# Shaping a minibinder against a nuclear transport factor 2 family protein

Target, a nuclear transport factor 2 family protein from Thermoleophilia bacterium: MTTMVMDTTQTPTDAITRHVVGQVINAIAARDWDSLELTVAADMVYWRPGTSDRVDGATGYVAQWRRFVEETSELSYRPHTVMVQGDTAMVEATAEGRWKDGSRLNYSLVTVMRVAGGRLVEEREYIVPRTQA

Starting minibinder, 93 residues: GRIDFAKEDNEVFKRLARKGARGRRITPEEKAELARIFERYAGKMTADQKRMARKVLAKAGNPNKFKNALMAFLFTSVADPEVVVEEIEVVNQ

The site has two helical parts. Target Ala15, Ile16, His19 and Val20 offer a largely nonpolar surface to binder helices 4 and 5. Beside it, an acidic edge of target Asp32, Asp34 and Glu37, together with Leu38 and Arg119, meets binder helices 3 and 4.

Nothing here has been assayed: all structures and effects on binding are a model's predictions. Each round mutates the incumbent, the best design so far, and mutations carry forward only when the variant replaces it.

## The acidic edge and the surface beside it

Problem 1. If we make K55E+V85N, do we lose affinity?

Solution. Yes, predicted affinity falls sharply. Binder Lys55 pairs with target Asp34 and lies against Leu38, while binder Val85 covers target Ala15 and His19. The variant cannot be placed reliably. Charge repulsion and a polar amide on a nonpolar surface are both plausible causes.

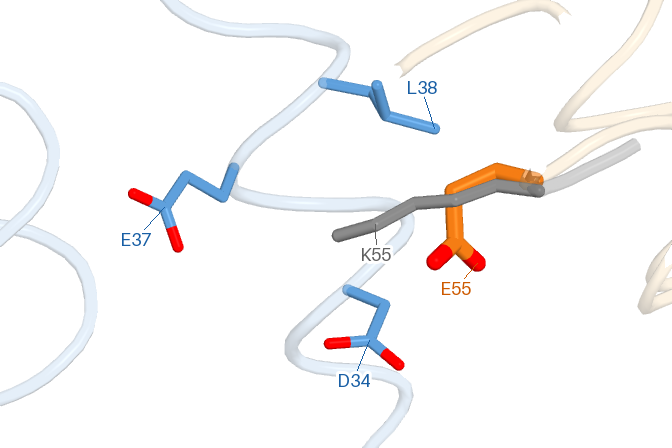
K55E, with the old side chain in gray, the new one in orange, and target Asp34, Glu37 and Leu38 in blue. These views use one predicted model apiece and draw its polar contacts as dashes; a bond that most other predictions lack is treated as absent in the text.

Problem 2. What is the likely effect of K67R+F75H?

Solution. A loss in predicted binding. Binder Phe75 rests on target His19, Val20 and Gly118, whereas binder Lys67 only grazes target Gln23 and Asn26. No dependable complex emerges. The more polar histidine ring is the likelier culprit, though this round does not isolate it.

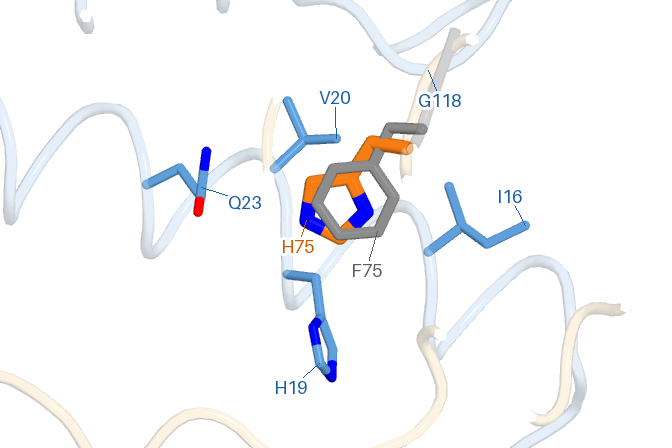
F75H beside target Ile16, His19, Val20 and Gly118.

Problem 3. How would K55R+K59R change the interaction with the target?

Solution. It is expected to weaken it. Both binder lysines form salt bridges with target Asp34, and the arginine variant has no trustworthy placement. Since charge is conserved, the broader guanidinium groups may fit poorly around a shared carboxylate.

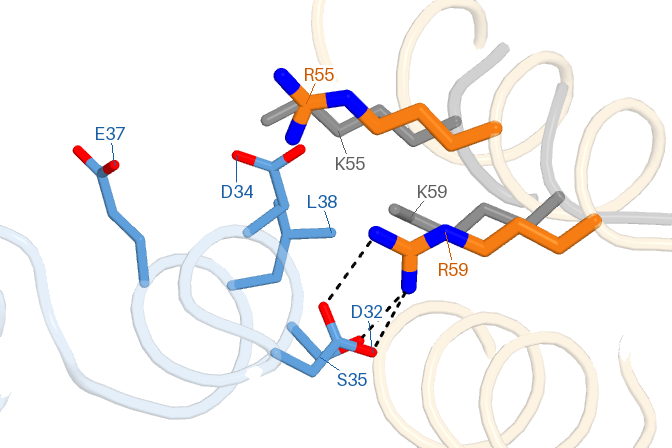
K55R+K59R facing target Asp32, Asp34, Glu37 and Leu38.

Problem 4. Characterise the binding outcome of K65E.

Solution. Severely impaired binding, by prediction. Lys65, on binder helix 4, lies against target Asp32. Glutamate presumably brings repulsion to this acidic edge, although the complex is too uncertain to show it. The starting design remains the incumbent.

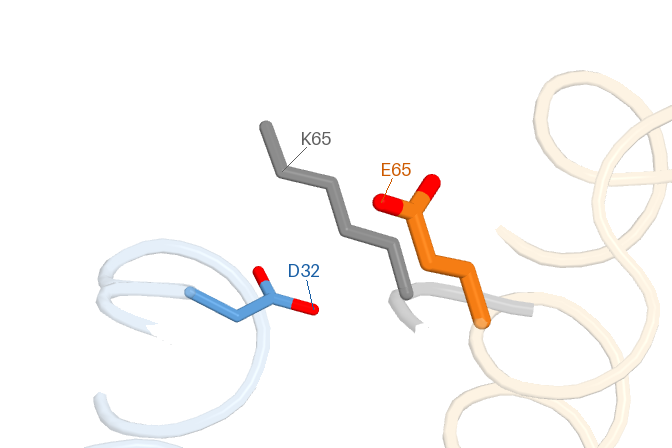
K65E next to target Asp32.

## The binder's tail and helices 4 and 5

Problem 5. If the incumbent acquires Q93W, which direction does binding move?

Solution. Upward, the model predicts, and Q93W is carried forward. The binder's terminal Gln93 only brushes target Tyr77 and Arg78. Tryptophan nestles against target Ile28, Ala29, Arg31, Trp65, Leu75 and Tyr77, with a backbone hydrogen bond to Tyr77. Burying the large ring plausibly outweighs the lost salt bridge between binder Arg51 and target Glu37.

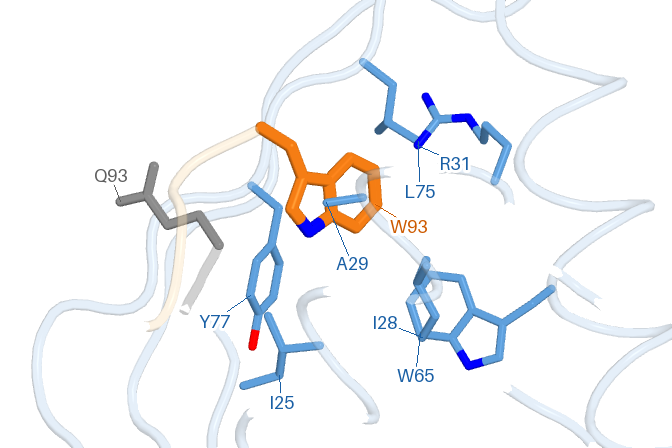
Q93W among target Ile28, Trp65, Leu75 and Tyr77, with the old binder laid onto the new pose.

Problem 6. Would F75N leave the design binding any differently from the incumbent?

Solution. Yes, far more weakly in the prediction. Binder Phe75 now contacts target Ile16, His19, Val20 and Gly118, and with asparagine no convincing complex forms. A small polar amide probably cannot replace that hydrophobic cover.

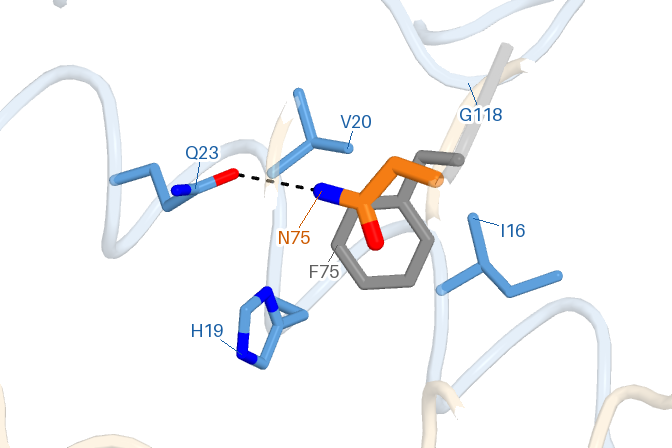
F75N beside target Ile16, His19, Val20 and Gly118.

Problem 7. Does making D48E+I88E cost affinity?

Solution. Yes, computed affinity falls. Binder Glu48 keeps the salt bridge to target Arg119. Binder Glu88 still touches target His19 and Gly22, but trades packing against Gln23 for a hydrogen bond to Asn26. The bridge from binder Lys55 to target Asp34 also disappears. That loss, or partial burial of the new charge, could be responsible.

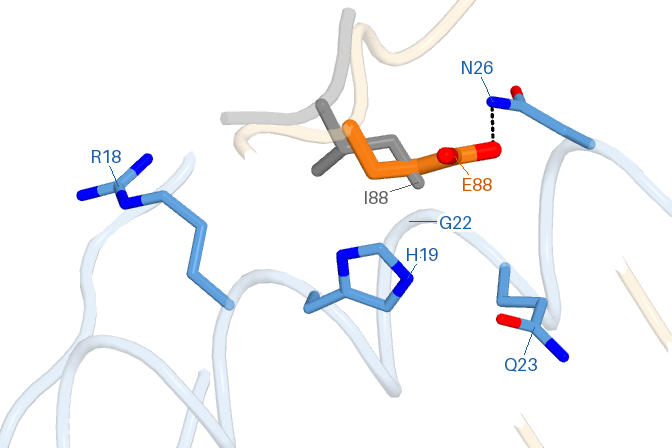
I88E near target His19, Gly22, Gln23 and Asn26.

Problem 8. What effect is E82V+I88T likely to have?

Solution. A loss in binding is predicted. Binder Val82 keeps the contact with target Pro12 and adds Ile16, but binder Thr88 scarcely reaches target His19 and Gly22. Binder Val85 also leaves target Ala15 and Ile16. Looser packing along helix 5 may outweigh the gains.

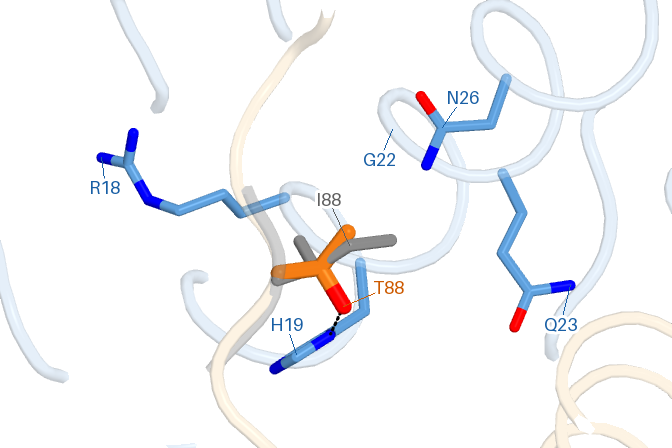
I88T near target His19, Gly22, Gln23 and Asn26.

Problem 9. How would E82R alter the interaction?

Solution. It would greatly weaken it, according to the model. Binder Glu82 sits against target Pro12, and the arginine variant finds no reliable position. A positive charge may be unwelcome near the start of a target helix, but the old contact alone does not explain so large a drop.

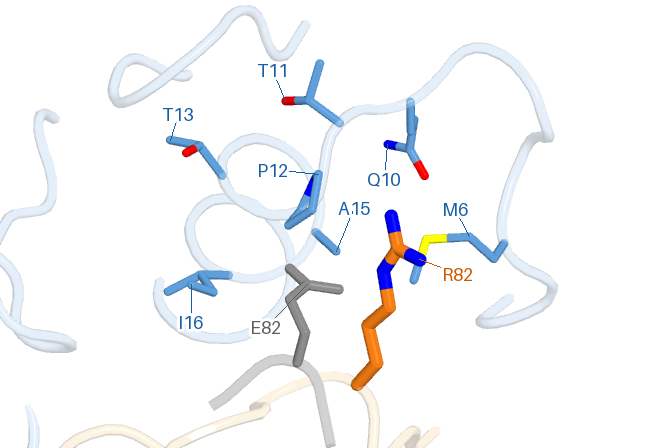
E82R near target Pro12, Thr13, Ala15 and Ile16.

Problem 10. Characterise the outcome of R2L+K59F+K65V+W93F.

Solution. Greatly impaired predicted binding, with no credible complex. Binder Arg2 hardly meets the target, but Lys59 and Lys65 face target Asp34 and Asp32, and binder Trp93 packs broadly. Removing positive charge from the acidic edge and shrinking the terminal ring could each contribute.

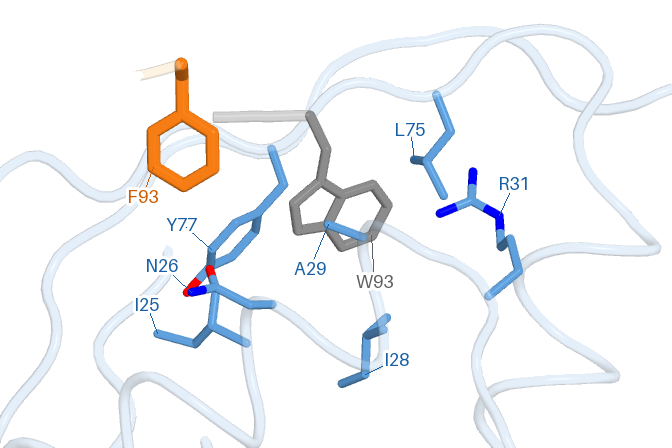
W93F near target Ile28, Leu75 and Tyr77, with the variant laid onto the earlier pose.

## The target helix from Pro12 to Gln23

Problem 11. Suppose the incumbent acquires G1S+R25P+A72S+F75L. Which way does binding move?

Solution. Upward, by prediction, so all four mutations join Q93W. Binder Ser72 keeps alanine's contact with target Leu38 and adds a hydrogen bond to Gln23. Binder Leu75 holds target Ile16 and Gly118 but gives up His19 and Val20. Binder positions 1 and 25 make no lasting contact. The binder also shifts, restoring its Arg51 bridge to target Glu37. The new polar contacts may help, but no single mutation can take the credit.

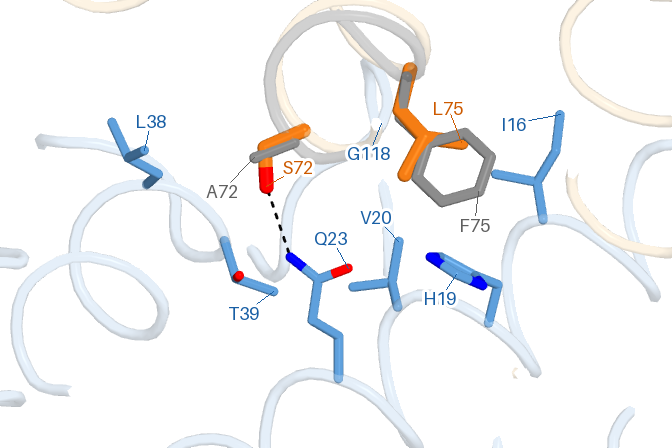
A72S+F75L with target Ile16, His19, Gln23, Leu38 and Gly118.

Problem 12. Would K59H+E82Y make the design bind any differently?

Solution. Yes, more strongly in the model, and both mutations are kept. Binder His59 replaces the salt bridge to target Asp34 with a hydrogen bond. Binder Glu82 has no stable contact in the incumbent, whereas Tyr82 lies on target Pro12 and Ala15, nonpolar partners that suit an aromatic face. Binder Lys65 also gains a salt bridge to target Asp32. Either mutation could drive the gain.

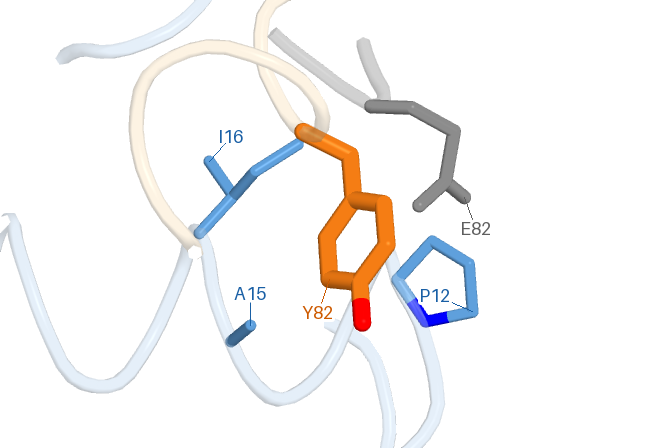
E82Y with target Pro12, Ala15 and Ile16, the old binder laid onto the new pose.

Problem 13. If we make L75A, do we lose affinity?

Solution. Yes, predicted affinity drops steeply. Binder Leu75 rests against target Gly118, while alanine only skims that area. The binder shifts, and its Arg51 switches from target Glu37 to Asp34. A methyl group is apparently too small to hold helix 4 in place.

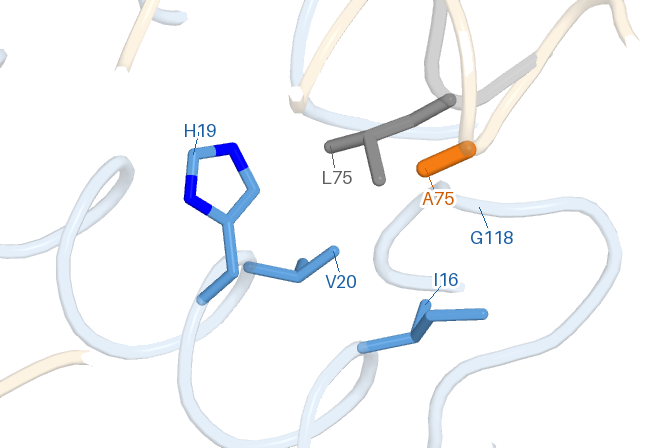
L75A beside target Ile16, His19, Val20 and Gly118.

Problem 14. What is the likely effect of L75V+W93Y?

Solution. No real change in predicted binding, so the incumbent stays. Binder Val75 preserves the contact with target Gly118. Binder Trp93 by now lies on a different patch, target Val21, Gly22, Ile25, Val82 and Val91, and Tyr93 makes no persistent contact. The tail's packing thus seems dispensable here, unless the two mutations offset each other.

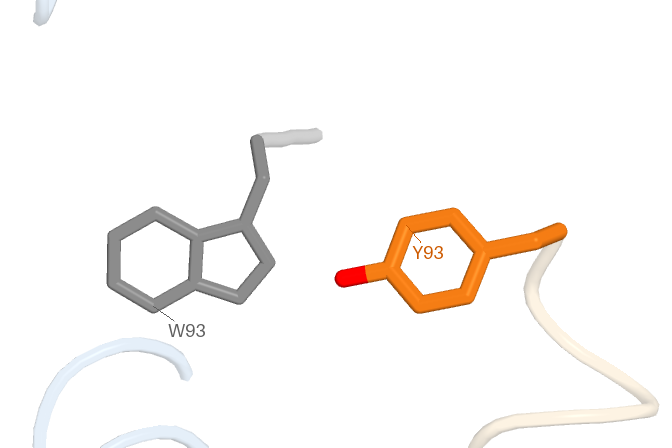
W93Y, with the old binder laid onto the new pose and no target residue close enough to draw.

Problem 15. How would L75M change the interaction?

Solution. The model suggests it would hardly change, and leucine stays. Binder Met75 keeps the contact with target Gly118 and also reaches His19. Another medium-sized hydrophobic side chain appears adequate, but the added contact brings no clear benefit.

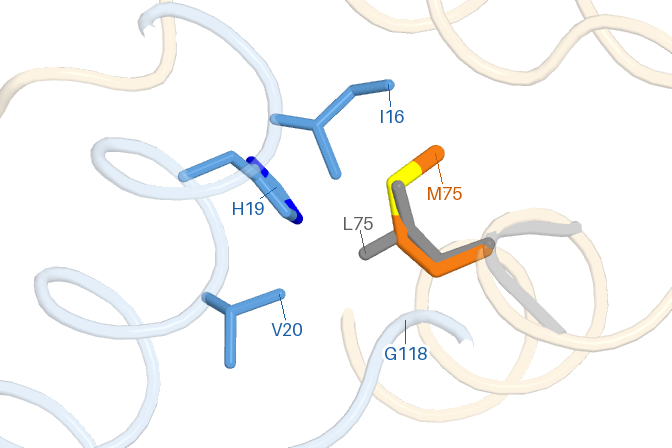
L75M beside target Ile16, His19, Val20 and Gly118.

Problem 16. Characterise binding after A69Q+L75K.

Solution. Badly impaired, as computed, with no settled placement. Binder Ala69 just reaches target Leu38, so glutamine might crowd it. Binder Lys75 would put a charge where leucine meets target Gly118. Burying that charge is probably costly, though the two effects are not separated.

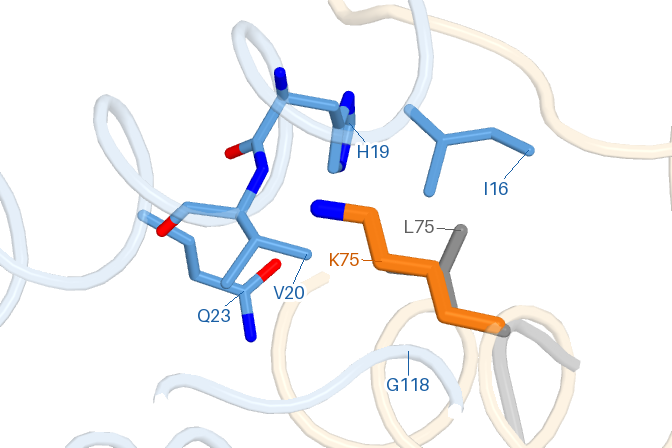
L75K near target Ile16, His19, Val20 and Gly118, with the variant laid onto the earlier pose.

## The margins and centre of the interface

Problem 17. If the incumbent acquires N64Q+V84A, where does binding go?

Solution. Upward, the prediction says, and this variant becomes the incumbent. Neither binder position, on helices 4 and 5, touches the target consistently before or after. Binder Leu75 gains packing against target Ile16 and His19, which hints at an indirect adjustment, but the contacts do not reveal its cause.

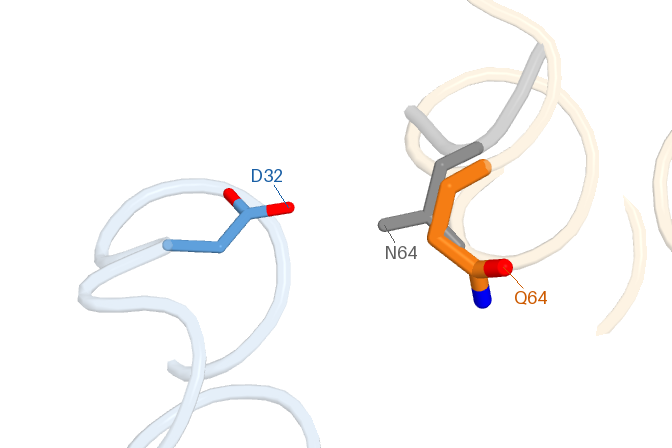
N64Q with target Asp32.

Problem 18. Would A17L+Y82N leave binding any different from the incumbent's?

Solution. Yes, it is predicted to be weaker. Binder position 17, on helix 1, has no steady partner on the target either way. Binder Asn82 loses tyrosine's contacts with target Pro12 and Ala15. The binder shifts, and its Asn68 loses hydrogen bonds to target Gln23 and Ser35. Removing the ring is the more direct explanation, though A17L may contribute.

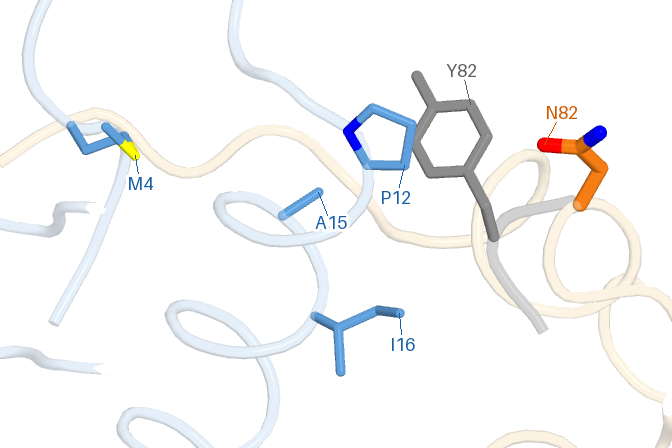
Y82N near target Met4, Pro12, Ala15 and Ile16.

Problem 19. Do we lose affinity with L75N?

Solution. Yes, modelled affinity falls a long way. Binder Leu75 lies against target Ile16 and His19, and the asparagine variant cannot be positioned with confidence. Asparagine is close to leucine in shape, so polarity is the likely cause, in agreement with round 6.

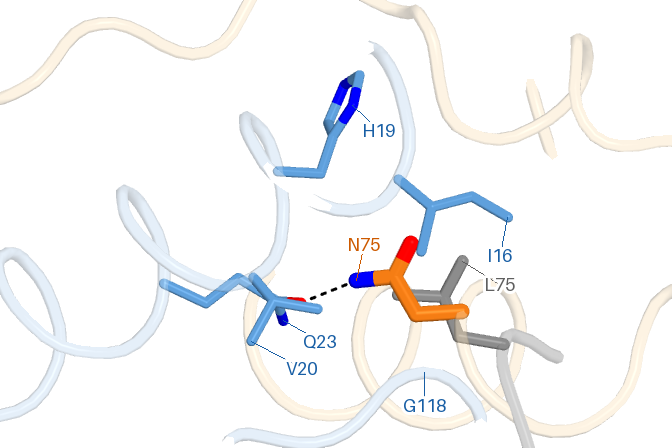
L75N beside target Ile16, His19, Val20 and Gly118.

## The whole interface

The best design comes from round 17 and carries G1S+R25P+K59H+N64Q+A72S+F75L+E82Y+V84A+Q93W. Its interface is modelled with confidence, and its predicted binding is far better than the starting design's.

Final sequence: SRIDFAKEDNEVFKRLARKGARGRPITPEEKAELARIFERYAGKMTADQKRMARKVLAHAGNPQKFKNALMSFLLTSVADPYVAVEEIEVVNW

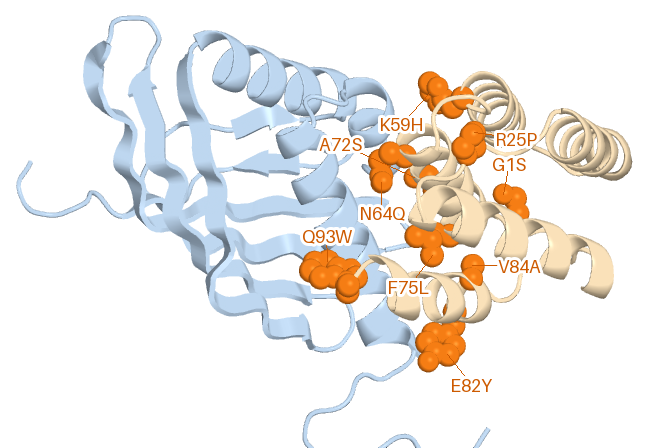
The final complex, with the target in pale blue, the binder in pale orange, and side chains that differ from the start as orange spheres.

The predictions most clearly favor a hydrophobic side chain larger than alanine at binder position 75, facing target Ile16, His19 and Gly118. Leucine, methionine and phenylalanine all serve, as does valine in a paired change. Alanine and asparagine fare very poorly on their own, and variants containing histidine or lysine there also lose ground.

Along the acidic edge, they favor binder lysines at 55 and 65, opposite target Asp34 and Asp32, and a hydrogen-bonding residue such as histidine at binder position 59. Binder Asp48 and Arg51 complement target Arg119 and Glu37, while binder Asn68 and Ser72 supply hydrogen bonds around target Gln23 and Ser35.

On binder helix 5, the favored combination is tyrosine at 82, over target Pro12 and Ala15, with nonpolar residues at binder positions 85 and 88, although this rests on paired mutations. Binder Trp93 helps when introduced, but its wandering contacts make it a doubtful anchor.

The predictions argue against acids at binder positions 55 and 65, arginine at 82 or at both 55 and 59, and above all a tiny or polar side chain at 75.